Target, a CheY-like receiver domain from an Owenweeksia hongkongensis response regulator: MVSNYDAMKVLIAEDHPLLLQSVCWKVQKEGFEVQGVVDGQQAKDFFISYQPDIVITDFMMPFVTGPEFIHFIRHEQNSNVPIMVLSQMGLEEEKVRCFDLGADDYLTKPFLPGELIARLNRFKRMRLAV

Starting binder, a 72-residue minibinder: QLTEEARREAEEAEKEAKLFFALIKAIEKVLKNSKDGKLKKEAKEFLQKYLDDPEDIPPEKVKDFMKYLEKQ

The two are predicted to dock like this:
Amino acid sequence: MVSNYDAMKVLIAEDHPLLLQSVCWKVQKEGFEVQGVVDGQQAKDFFISYQPDIVITDFMMPFVTGPEFIHFIRHEQNSNVPIMVLSQMGLEEEKVRCFDLGADDYLTKPFLPGELIARLNRFKRMRLAV
Amino acid sequence: QLTEEARREAEEAEKEAKLFFALIKAIEKVLKNSKDGKLKKEAKEFLQKYLDDPEDIPPEKVKDFMKYLEKQ
């Protein structure tokens, strides 16, 4: 009756509060532990304190942008945690920039919750195989 | 090369994604602008029901609910 493994922890940074709540709910329902934040400064703070296994970040956020947060994770924290970027515009330049900075996936808005969950489960499988 | 069936499935998924985001925006507008606590609760409950099982709520019911919110 006790699980033999801990739930993977997902940090979600999204400045749209109701979308953040909706995504957090869906992610939690899928068996992940989740912490949501509404801006890039909180994202940096909680990355350190929460120690997530997976990061989902908006491309545009107040104070600290998605690209700046990716740089923080990869180059200041030296972390290889999987990173998915959410972007409204879906511009090829944004996508290339995110991947060059170290993002692992990129999802254009609008998206279905199920599409996000499928990509999240792929990250879970990749981390569990290590 | 996509088959005709695969192409239609992709178009339907895109419409559903747009509908989901439109619902989010409609409910957020109510939560931000309305003083009607009962309306806010109704909107949150609809969203929760949708997120629990999106396939149980036909797209037309989602559209009807958004129209209802606009008229309030």

The target site comprises helical residues Leu18, Leu19, Gln21, Ser22, Trp25, Lys26 and Pro113, with His16 and Lys109 through Leu112 in loops. The binder presents its first two helices to this surface. All structures and outcomes here come from computation, and no affinity is measured. Mutations are always in the binder, and each mutant is compared with the reference, the best design so far.

## Mutant 1

Phe21 to Tyr is paired with Asp53 to Tyr. Phe21, in helix 1, rests against target Leu19, Lys109, Pro110 and Phe111; Asp53, in a loop, makes no lasting contact. The mutant scores about level with the reference, which is kept. Tyr21 has the same partners and Tyr53 has none, suggesting room for a hydroxyl on the ring at 21.

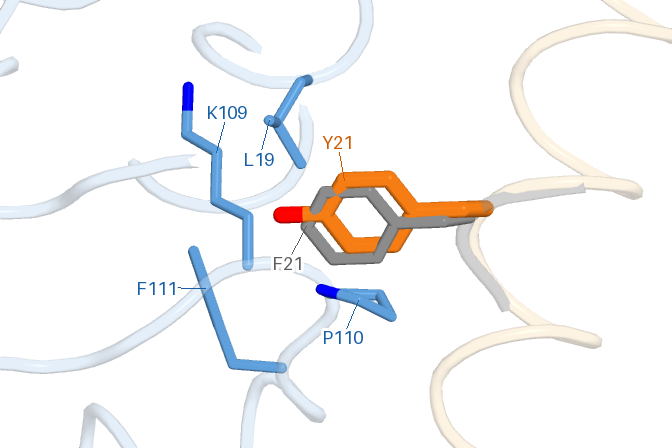
Phe21 to Tyr beside target Leu19 and Lys109 through Phe111, with the old side chain gray, the new one orange and target residues blue. Dashes in these pictures mark polar contacts in a single prediction; the discussion ignores those that don't recur across predictions.

## Mutant 2

The helix 2 mutations are Leu47 to Tyr and Asp52 to Ala. Leu47 contacts target Leu18, while Asp52 grazes target Trp25, Lys26 and Lys29. This is a far poorer predicted binder, with no reliable placement on the target. Tyrosine may crowd Leu18, although losing the acid near two lysines could also matter.

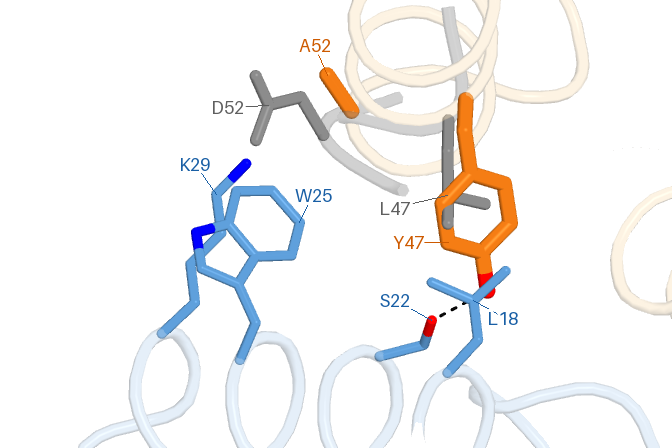
Leu47 to Tyr and Asp52 to Ala, with target Leu18, Ser22, Trp25 and Lys29.

## Mutant 3

Ile24 to Ser and Leu31 to Asn alter helix 1, where both original residues meet target Leu18 and Ile24 also meets target Leu19. The mutant scores far below the reference, and its binding position is uncertain. Two polar replacements probably strip the hydrophobic cover from these leucines.

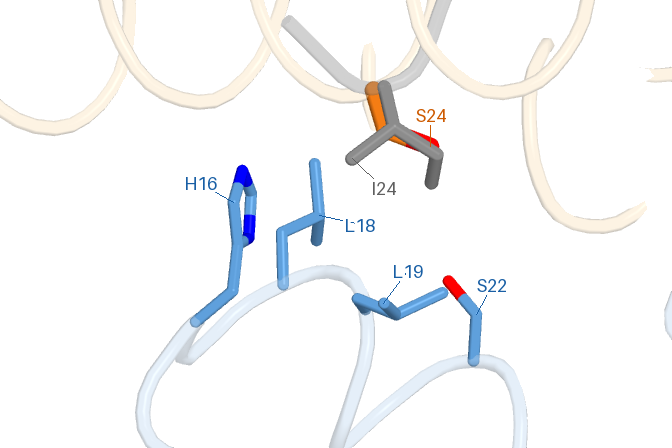
Ile24 to Ser, with target His16, Leu18, Leu19 and Ser22.

## Mutant 4

Glu16 to Gly accompanies Glu28 to Lys. In helix 1, Glu16 lies against target Leu112 and Glu28 hydrogen-bonds to target His16. The mutant is predicted to bind much more weakly. Lys28 touches His16 without that bond, Gly16 hardly reaches Leu112, and binder Ala17 loses Leu112 too. Glycine may loosen the helix, and lysine may fit poorly beside the histidine.

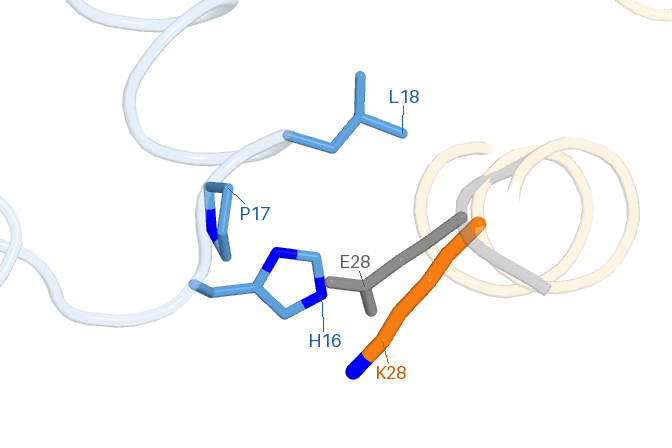
Glu28 to Lys, with target His16, Pro17 and Leu18.

## Mutant 5

Lys18 to Ile is combined with Phe21 to Tyr. Lys18, in helix 1, brushes target Pro110, and Phe21 contacts target Leu19 and Lys109 through Phe111. The result is a poorer predicted binder. Contacts are unchanged and offer no explanation. Since mutant 1 tolerates Tyr21, suspicion falls on Ile18, whose branched side chain is less suited to a helix.

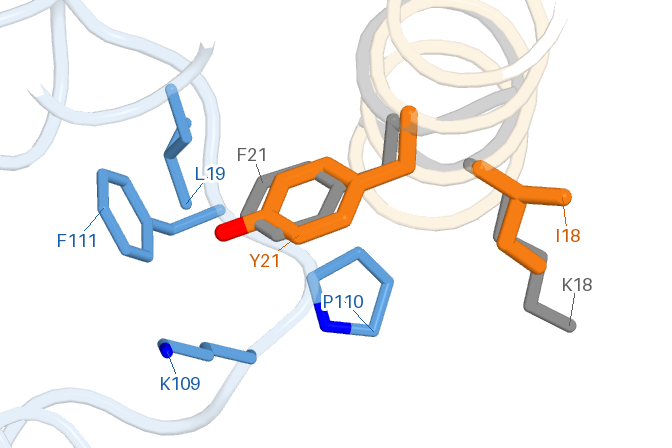
Phe21 to Tyr and Lys18 to Ile, with target Leu19 and Lys109 through Phe111.

## Mutant 6

Leu47 to Ile changes a partner of target Leu18, and Pro54 to Ser changes a loop residue grazing target Lys26. The score is essentially unchanged, and the reference stays. Ile47 only skims target Ser22, and Ser54 makes no stable contact. Binder Asp53 gains a salt bridge to Lys26, which may offset the lost packing, though it also approaches the like-charged target Glu30.

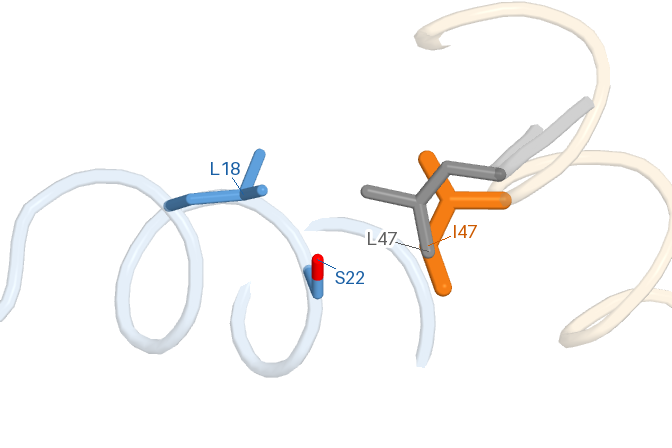
Leu47 to Ile, with target Leu18 and Ser22.

## Mutant 7

Here Phe20 to Arg joins Glu28 to Phe. Phe20, in helix 1, bridges target Leu19 and Pro113, while Glu28 bonds to target His16. The pair scores far below the reference and yields no trustworthy complex. Plausibly, arginine brings charge into a hydrophobic patch, and phenylalanine is too bulky at 28.

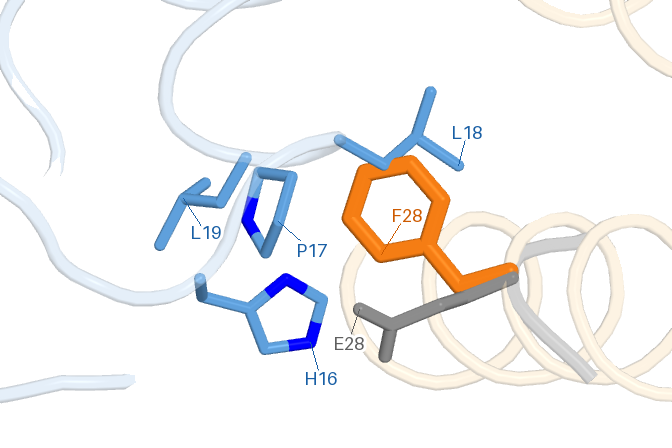
Glu28 to Phe laid onto the reference pose, with target His16 through Leu19.

## Mutant 8

Gln48 to Tyr and Asp52 to Glu both lie in helix 2. Gln48 leans on target Trp25; Asp52 lightly touches target Trp25, Lys26 and Lys29. The mutant is predicted to bind more tightly and becomes the reference. Both new residues pack against Trp25. An aromatic ring and a longer acid probably cover the indole more fully, but their contributions cannot be separated.

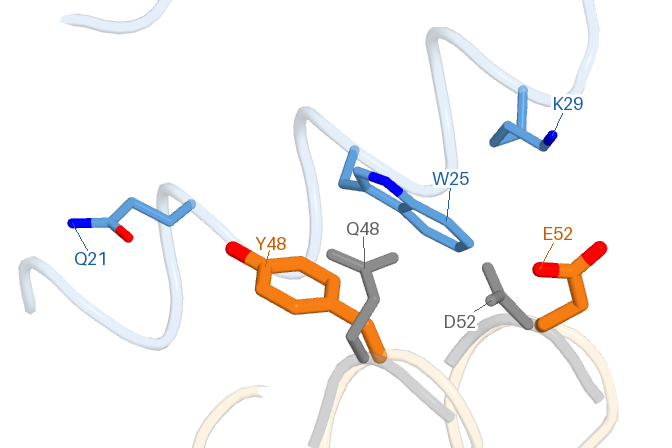
Asp52 to Glu and Gln48 to Tyr, with target Gln21, Trp25 and Lys29.

## Mutant 9

The mutations are Ala17 to Tyr and Phe21 to Leu. Ala17, in helix 1, nestles against target Pro110, Phe111 and Leu112, and Phe21 covers target Leu19 and Lys109 through Phe111. A much poorer predicted binder results, without a dependable pose. Tyrosine likely overfills the space at 17, while leucine offers less surface at 21.

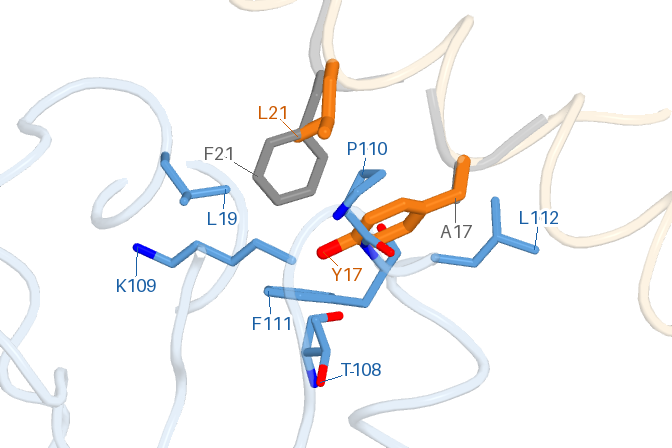
Ala17 to Tyr and Phe21 to Leu laid onto the reference pose, with target Leu19 and Thr108 through Leu112.

## Mutant 10

Ala17 to Gln comes with Leu51 to Ala. Ala17 faces target Pro110 through Leu112. Leu51, in helix 2, contacts target Ser22, Trp25 and Pro113 and makes a backbone hydrogen bond with target Lys26. The mutant scores far below the reference and cannot be placed with confidence. Crowding at 17, a cavity at 51, or both may be responsible.

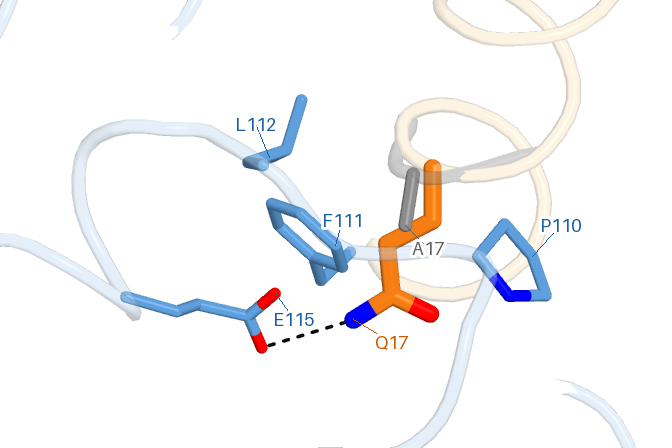
Ala17 to Gln, with target Pro110, Phe111, Leu112 and Glu115.

## Mutant 11

Phe20 to Leu and Glu52 to Met replace a contact with target Leu19 and Pro113 and one with target Trp25, respectively. Predicted binding is weaker. Leu20 reaches only Pro113, while Met52 touches target Trp25 and Lys29. Binder Glu28 switches its hydrogen bond from target His16 to the backbone of target Leu18. Leucine seems too short to bridge its patch, though removing the acid may also contribute.

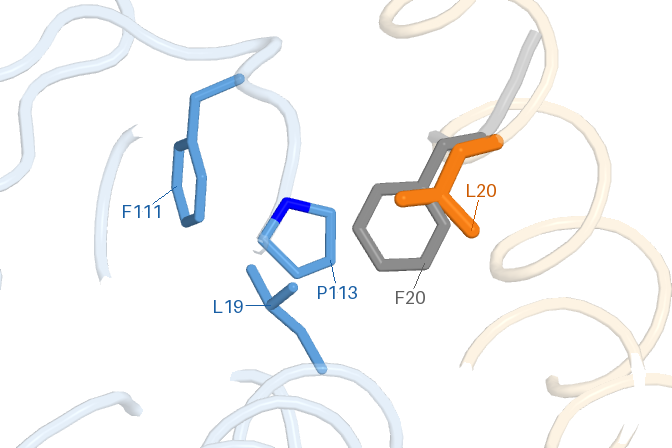
Phe20 to Leu, with target Leu19, Phe111 and Pro113.

## Mutant 12

Leu47 to Ile is paired with Tyr50 to Leu in helix 2. Leu47 sits against target Leu18, and Tyr50 brushes target Leu112. This mutant is a far poorer predicted binder. Ile47 merely grazes target Leu18 and Ser22, and Leu50 has no lasting contact. Mutant 6 tolerates Ile47, so Tyr50 may matter more than its light contact suggests, but the backgrounds differ.

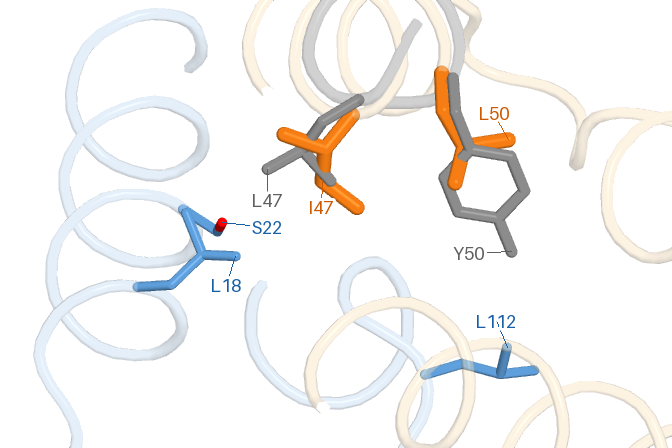
Leu47 to Ile and Tyr50 to Leu, with target Leu18, Ser22 and Leu112.

## Mutant 13

Ala13 to Val and Glu28 to Arg change helix 1, where Ala13 skims target Leu112 and Glu28 bonds to target His16. The score falls far below the reference's. The binder shifts, with Val13 grazing target Leu112 and Glu115, and Arg28 touching His16 without a hydrogen bond. Added bulk at either position could displace the helix.

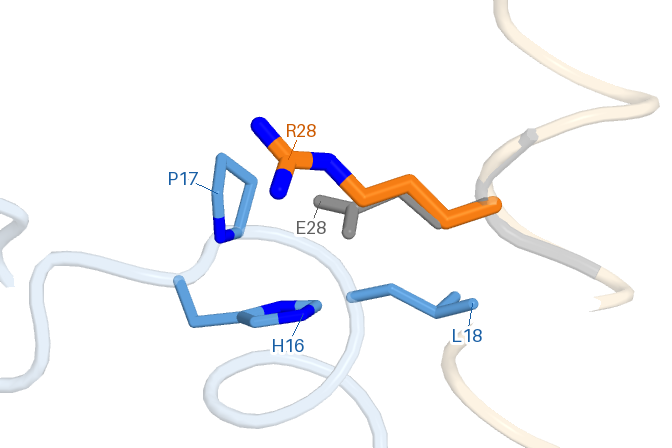
Glu28 to Arg, with target His16, Pro17 and Leu18.

## Mutant 14

Ile24 to Tyr accompanies Glu28 to Asp. Ile24 covers target Leu18 and Leu19, near the bond between Glu28 and target His16. The mutant is predicted to bind far more weakly. Tyr24 trades Leu18 for His16, and Asp28 meets both without the hydrogen bond. The ring may fit poorly, and aspartate may hold an unpaired charge against the leucine.

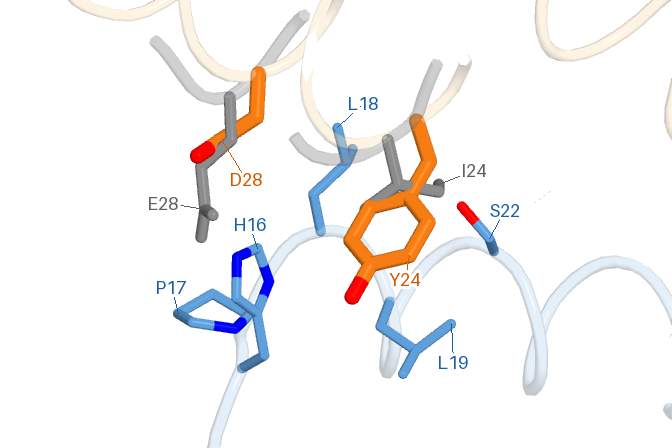
Ile24 to Tyr and Glu28 to Asp, with target His16 through Leu19 and Ser22.

## Mutant 15

Leu31 to Phe and Leu47 to Val replace two partners of target Leu18, one on each helix. The combination scores far below the reference. Phe31 makes no persistent contact, Val47 only brushes target Ser22, and binder Glu28 loses its bond to target His16. Hydrophobicity without the matching shape appears insufficient around Leu18.

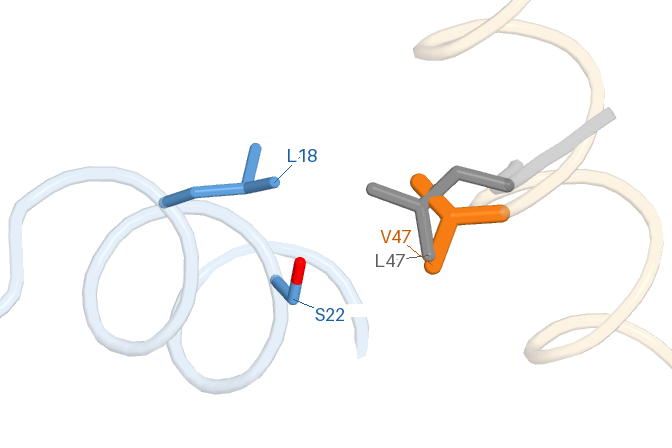
Leu47 to Val, with target Leu18 and Ser22.

## Mutant 16

The mutations are Glu16 to Arg and Glu28 to Ser. Glu16 rests on target Leu112, and Glu28 bonds to target His16. This is a better predicted binder and becomes the reference. Arg16 only grazes Leu112, while Ser28 packs against target Leu18, so the His16 bond appears dispensable. A small, neutral residue may fit here where charged or bulky ones did not, though Arg16 could share the credit.

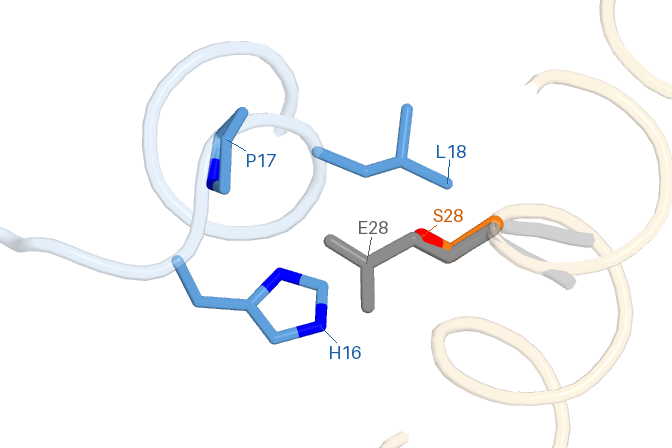
Glu28 to Ser, with target His16, Pro17 and Leu18.

## Overall best design

Mutant 16 carries Glu16 to Arg, Glu28 to Ser, Gln48 to Tyr and Asp52 to Glu. It scores far above the starting binder and has a confidently predicted interface.

Final binder: QLTEEARREAEEAEKRAKLFFALIKAISKVLKNSKDGKLKKEAKEFLYKYLEDPEDIPPEKVKDFMKYLEKQ

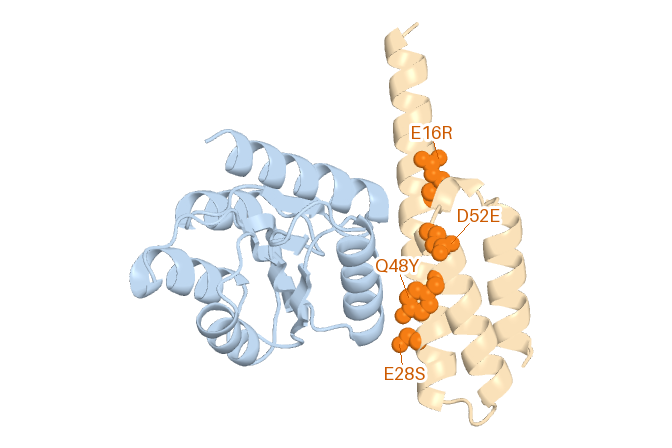
The final complex, with the target pale blue, the binder pale orange and side chains that differ from the start as orange spheres.

The predictions favor close hydrophobic packing, although paired mutations leave individual preferences tentative. Target Leu18 is best enclosed by aliphatic binder residues, Ile24, Ile27, Leu31 and Leu47, alongside a small, neutral Ser28. Target Leu19 and Lys109 through Pro113 suit aromatic rings at binder positions 20 and 21, a small Ala17, and Lys18 against Pro110. Target Trp25 suits binder Tyr48, Leu51 and Glu52, the last two also making backbone hydrogen bonds with target Lys26.

The predictions disfavor enlarging binder position 17, shrinking 20, 21, 50 or 51, and placing polar or aromatic residues at 24 or 31. Basic or bulky residues at 28, aspartate there, glycine at 16 and isoleucine at 18 also appear only in poorer predicted binders.